The target is a DUF5615 domain-containing protein from Alphaproteobacteria, and the binder an antibody Fv.

Target sequence: MTATRLRLSLVLDEGVPVSVGKAFQEAGHEVHWFNDVFTKGAPDPLVATVAQLNEWVLIALDGDMKQLAKSAGIGHRSFSKLSLIKLSCDETVAAARVRVCMSLIEHEWHNGVTNGADRCLFLEIGNSWIRSNR

Starting design: VH: EVQLVQSGAEVKKPGESLKISCKGSGYFSPTDAFGWVRQMPGKGLEWMGIIWPYVSDTRYSPSFQGQVTISADKSITTAYLQWSSLKASDTAMYYCARVPFEFGGTFAYWGQGTLVTVSS VL: DIVMTQTPLSSPVTLGQPASISCRSSQSLVDSDGDTFLSWLQQRPGQPPRLLIYKASNRASGVPDRFSGSGAGTDFTLKISRVEAEDVGVYYCMQSYKGYFTFGGGTKVEIK

Predicted structure:
Amino acid sequence: MTATRLRLSLVLDEGVPVSVGKAFQEAGHEVHWFNDVFTKGAPDPLVATVAQLNEWVLIALDGDMKQLAKSAGIGHRSFSKLSLIKLSCDETVAAARVRVCMSLIEHEWHNGVTNGADRCLFLEIGNSWIRSNR
Amino acid sequence: EVQLVQSGAEVKKPGESLKISCKGSGYFSPTDAFGWVRQMPGKGLEWMGIIWPYVSDTRYSPSFQGQVTISADKSITTAYLQWSSLKASDTAMYYCARVPFEFGGTFAYWGQGTLVTVSS
Amino acid sequence: DIVMTQTPLSSPVTLGQPASISCRSSQSLVDSDGDTFLSWLQQRPGQPPRLLIYKASNRASGVPDRFSGSGAGTDFTLKISRVEAEDVGVYYCMQSYKGYFTFGGGTKVEIK
């Protein structure tokens, strides 16, 4: 059976390098740029709410994740269905890490979607590792 | 078409409370915000604060923190500006503005203003 | 707070002649994406403010091309190539950097 890869739709949190978004676009995925959706400095709860409502995968920096968890409760009460890619790697290598991990990201997305998971994707990408946190 | 309609002019005495409104019509994105701006008689524009109604998150200018309350009702696309105890120095024109993501997050659309007069 | 300083305070201009208004911010308004978070507003007598220019140099819809904005970093200019009677009013620069907002003190344009 020949299957077409499931396309991801993603939104980049403020401060995520543009090159990360371009890496996903090169792989055929849809990218929503922060400044095309939100005003500069938009509050974390708004970003998370909009991403969840639109079923977008939120790409965020690791430091931003801690702040979001405190103010918005990501992964607990308020945002149990929010798909997330957390960048725990150096920003200068983030796009390269995403390109190396692209097949795994796509595989995890496909599995989450086809299994009807509440949260289809929850990944962390480090300098030399990747982790699923579902 | 985006329009902002503010509540009518108010004449009040010092110590009274007041809540004025700004209703948006037309399409409003969940990411849109309302800003409030004061203009004292013969003076310039002063930013008071901003609210994102969809998540009820507010941000105040340091000069107005604790002086007013900004709130919203997203179900009717309406923002509010409220004083618990008015002062004569609150006499001013109060504008609301819509702050969409376009235009660099600036005050792109403006209401007609609400004149508030506070006199003993 | 980012301080916005406008000059001049008043600009009396002969009808049909150019006007130039300056605005300076206490820090750069350019973000890492290269966007500049400066706007110009017009307030005609008895009217609410109206957006003229956003992101330093982009005219808002319906704004005549005699209005132009320029500048980068901290120094900005609004120019009116030929002042018309309807251009009388007060002009404000405004910064919107990082979701905080500051207005300049305003420049009154009037016909002499």

The site lay mainly along target residues W33 to V50, where a loop carrying K40, G41 and P43 links two helical segments. Binder residues are marked HC (heavy chain) or LC (light chain) and numbered sequentially along each chain; unmarked residues are the target's. At the start, HC covered the largely nonpolar surface around V37, F38, P43 and L46, while LC met N35 and K40. All structures were predicted, and each mutation's effect was inferred from the modelled interface rather than measured.

## HC W52F

The first variant, HC W52F, was predicted to bind far more weakly than the start. The CDR-H2 tryptophan had rested against P43 and L46, and with phenylalanine the complex could not be modelled reliably. The smaller ring may have been unable to span that surface.

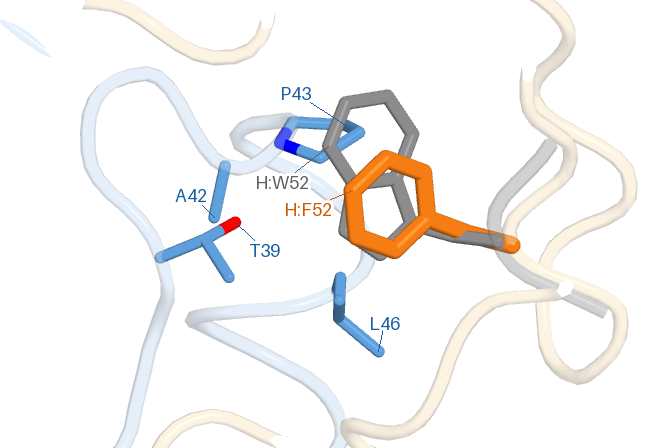
HC W52F, with the old side chain gray, the new one orange, and target T39, A42, P43 and L46 blue. Throughout, dashed lines are the polar contacts of just the one model drawn; a bond that most other predictions lack is treated as absent in the text.

## HC D57E

HC D57E scored above the start and became the working design. Aspartate at this CDR-H2 position had touched only P43, whereas glutamate reached P45 as well. Its extra methylene probably let it lie along both prolines while keeping the same charge.

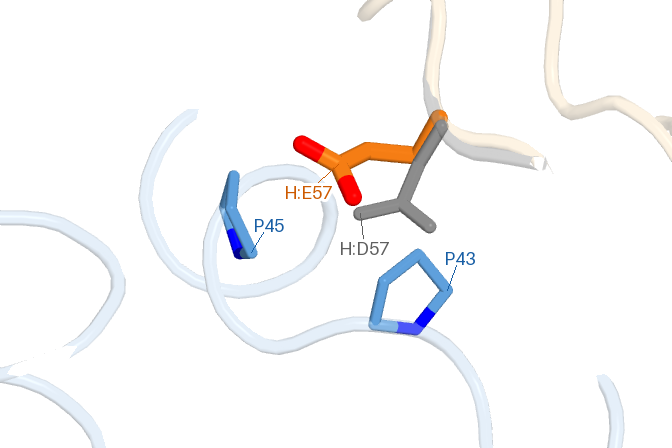
HC D57E beside target P43 and P45.

## LC D31G

The calculation disfavored LC D31G, in CDR-L1, and it was dropped. In the working design the aspartate formed a salt bridge with K40 and a hydrogen bond to N35. Glycine made no lasting contact, and the hydrogen bond from HC T31 to the V37 backbone also disappeared. Losing the charge pair likely contributed to the cost.

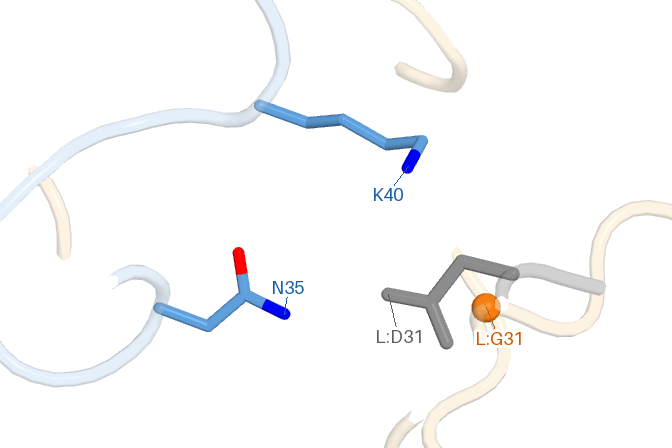
LC D31G with target N35 and K40.

## HC Y54P

HC Y54P was expected to hurt and was not kept. The CDR-H2 tyrosine had leaned on T49 and L53, but proline held no steady contact. The LC D31 bond to N35 and an LC Y97 contact with K40 were also lost. Proline probably lacked the reach, and may have constrained the loop.

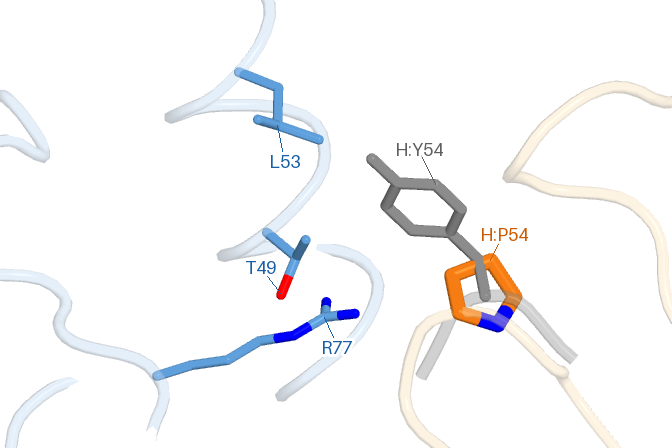
HC Y54P near target T49, L53 and R77.

## HC R59W

HC R59W scored far below the working design. Arginine had donated a hydrogen bond from CDR-H2 to the G41 backbone; the tryptophan variant had no dependable placement on the target. A rigid, bulky ring seemed a poor substitute for a long, flexible donor.

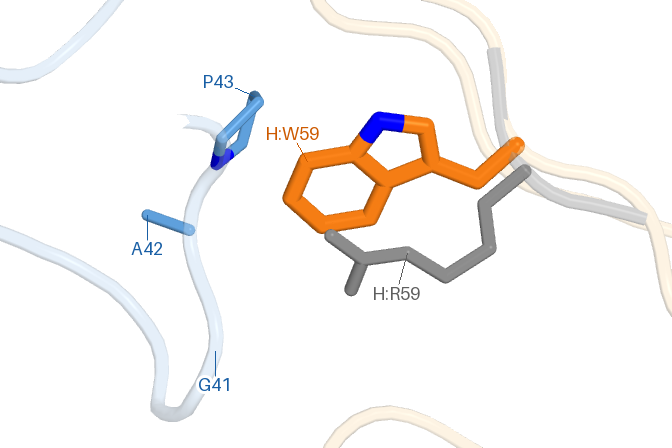
HC R59W laid onto the working design's pose, with target G41, A42 and P43.

## HC W52F in the HC E57 background

Tried again, HC W52F was computed to be strongly unfavorable. The tryptophan's packing on P43 and L46 once more gave way to an uncertain complex, so the nearby glutamate evidently did not compensate for the smaller ring.

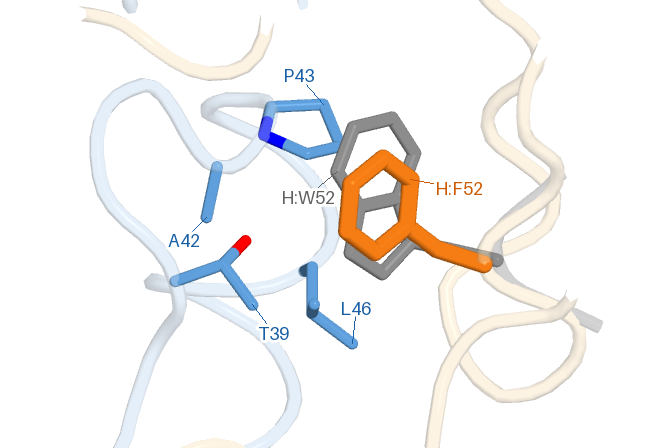
HC W52F superimposed on the working design's pose, beside target T39, A42, P43 and L46.

## HC G105E

With HC G105E, predicted binding was much weaker, and glycine stayed. This CDR-H3 residue had only grazed T39, yet the glutamate variant could not be placed with confidence. There may have been no room for a charged side chain, or the loop may have needed glycine's backbone freedom.

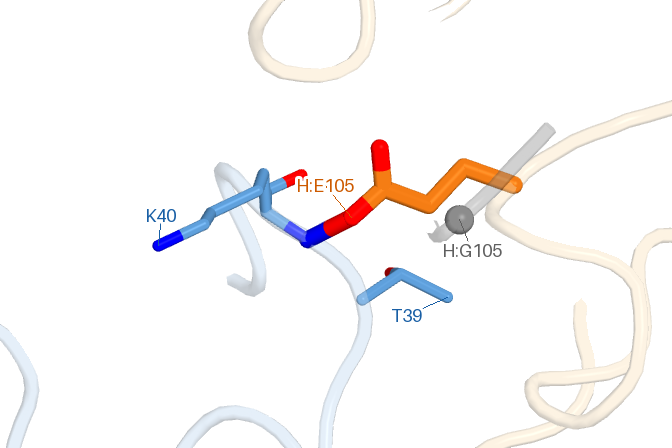
HC G105E next to target T39 and K40.

## LC S96E

LC S96E scored about level with the working design and was not adopted. The CDR-L3 serine had brushed K40, and glutamate found no stable partner despite its complementary charge. The LC D31 hydrogen bond to N35 was lost too, suggesting that this bond alone mattered little.

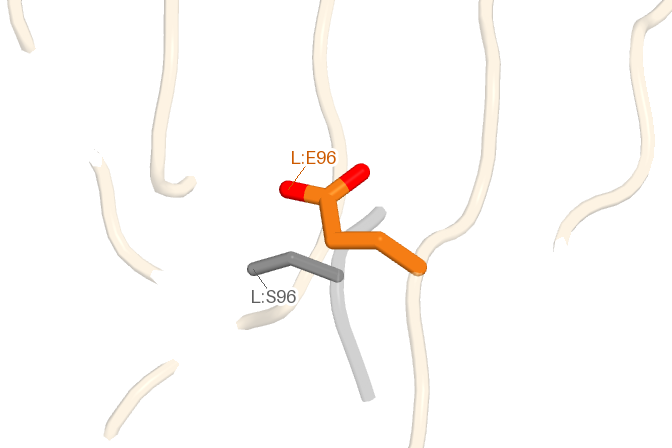
LC S96E, with no target residue close enough to draw.

## HC Y54L

The calculation favored HC Y54L, which joined HC D57E in the working design. Leucine traded the tyrosine's contacts with T49 and L53 for packing against L46, while HC T31 stopped packing against V37. A better aliphatic fit with the helix may have outweighed those losses.

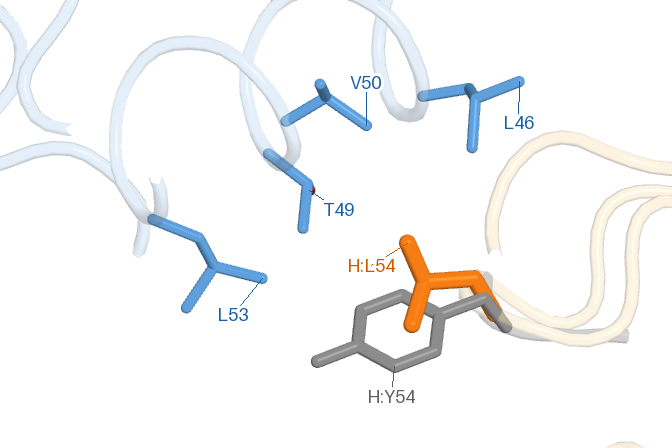
HC Y54L among target L46, T49, V50 and L53.

## HC L54V

HC L54V was predicted to bind more weakly, so leucine remained. Valine gave up L46 and only skimmed T49. Elsewhere, HC V55 gained contact with P45 and LC D33 formed a salt bridge with K40, while LC Y97 lost touch with that lysine. Like proline, valine was probably too short to pack well against the helix.

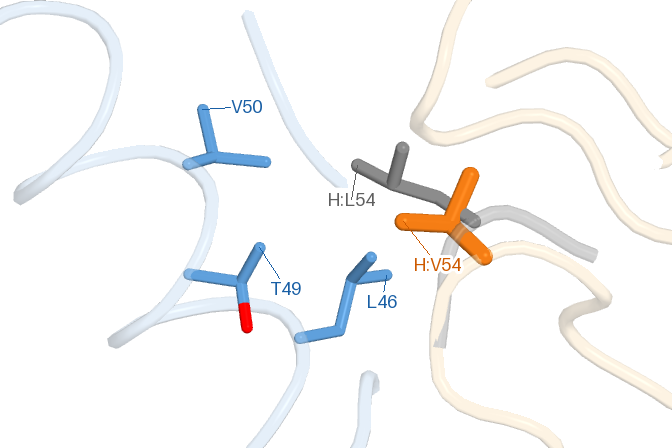
HC L54V facing target L46, T49 and V50.

## LC D33Y

LC D33Y was predicted to bind more tightly and was carried forward. The CDR-L1 aspartate had offered just a hydrogen bond to N35. Tyrosine lay against V18, W33, F34 and N35 and hydrogen-bonded to the F34 backbone. LC D35 picked up a bond to N35, and HC T31 regained its packing on V37. The gain plausibly came from covering a largely nonpolar patch with a ring that also carried a polar tip.

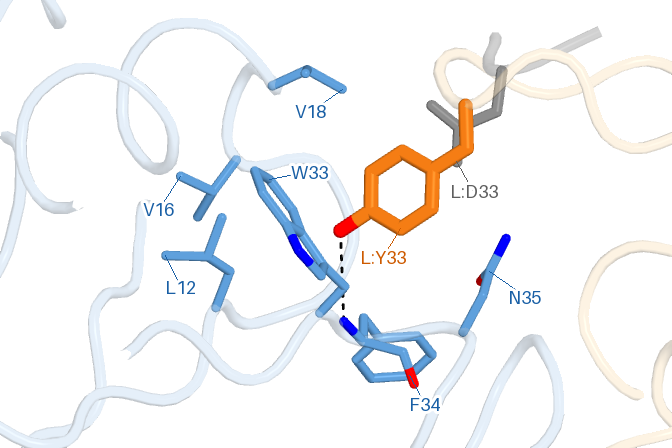
LC D33Y with target V18, W33, F34 and N35.

## HC W52E

HC W52E was heavily disfavored by the calculation. By now the tryptophan contacted A42, P43 and L46 and hydrogen-bonded to T39; glutamate left no credible binding arrangement. Since phenylalanine had also fared badly, the position appeared to need the indole's breadth, and perhaps its NH donor.

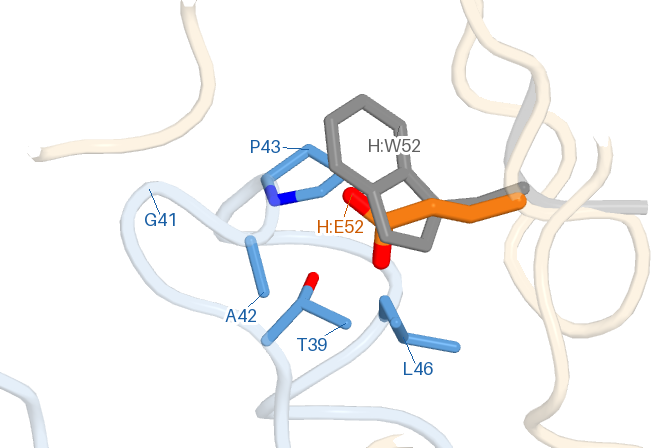
HC W52E overlaid on the working design's pose, with target T39, G41, A42, P43 and L46.

## LC D31N

LC D31N was expected to hurt severely and was set aside. Aspartate had packed and formed a salt bridge with K40 while hydrogen-bonding to N35, but the asparagine variant yielded no trustworthy complex. Asparagine keeps the shape without the charge, so this result, like the glycine one, pointed to the salt bridge. The contacts did not explain why this penalty was larger.

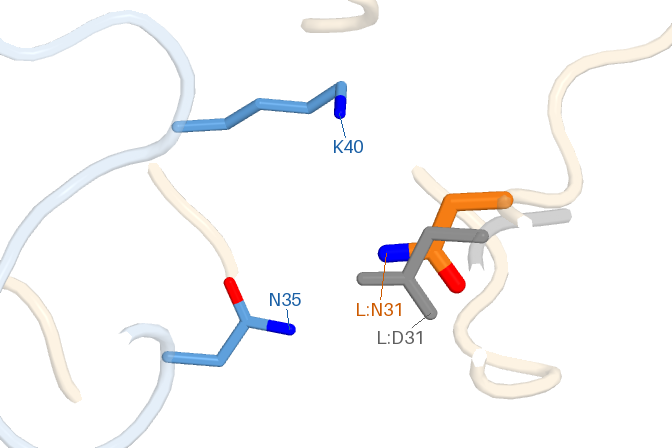
LC D31N beside target N35 and K40.

## LC K98Q

LC K98Q left predicted binding essentially unchanged, and lysine was retained. Both side chains made only glancing contact with K40 and G41, which suggested that this CDR-L3 position was peripheral.

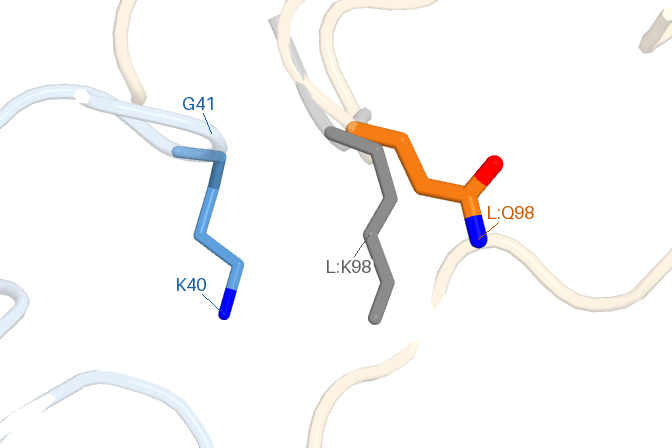
LC K98Q near target K40 and G41.

## What the predictions favored

The best design was HC D57E + HC Y54L + LC D33Y, which scored far above the start and had a confidently modelled interface. In that model, HC E57 also formed a salt bridge with R77.

Final design: VH: EVQLVQSGAEVKKPGESLKISCKGSGYFSPTDAFGWVRQMPGKGLEWMGIIWPLVSETRYSPSFQGQVTISADKSITTAYLQWSSLKASDTAMYYCARVPFEFGGTFAYWGQGTLVTVSS VL: DIVMTQTPLSSPVTLGQPASISCRSSQSLVDSYGDTFLSWLQQRPGQPPRLLIYKASNRASGVPDRFSGSGAGTDFTLKISRVEAEDVGVYYCMQSYKGYFTFGGGTKVEIK

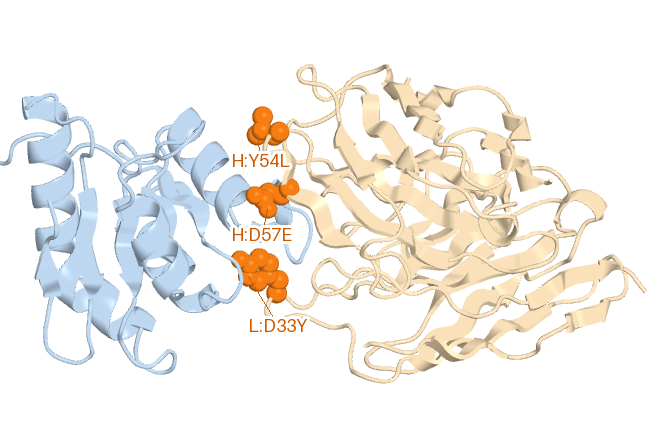
The final complex, with the target pale blue, the binder pale orange and side chains changed from the start as orange spheres.

Around P43, P45 and L46, the predictions favored side chains with enough reach and nonpolar surface: tryptophan at HC 52, leucine at HC 54 and glutamate over aspartate at HC 57. The target's loop called for polar partners, with arginine at HC 59 for the G41 backbone and aspartate at LC 31 for K40. The patch around V18, W33 and F34 suited tyrosine at LC 33. HC T31, HC F101, LC F37 and LC G99 contacted the target in both the starting and final designs, but were never varied.

The calculation most strongly disfavored phenylalanine or glutamate at HC 52, tryptophan at HC 59, glutamate in place of HC G105 and asparagine at LC 31. Glycine at LC 31 and proline or valine at HC 54 were also predicted to hurt, while making LC 96 or LC 98 more negative near K40 brought no computed benefit.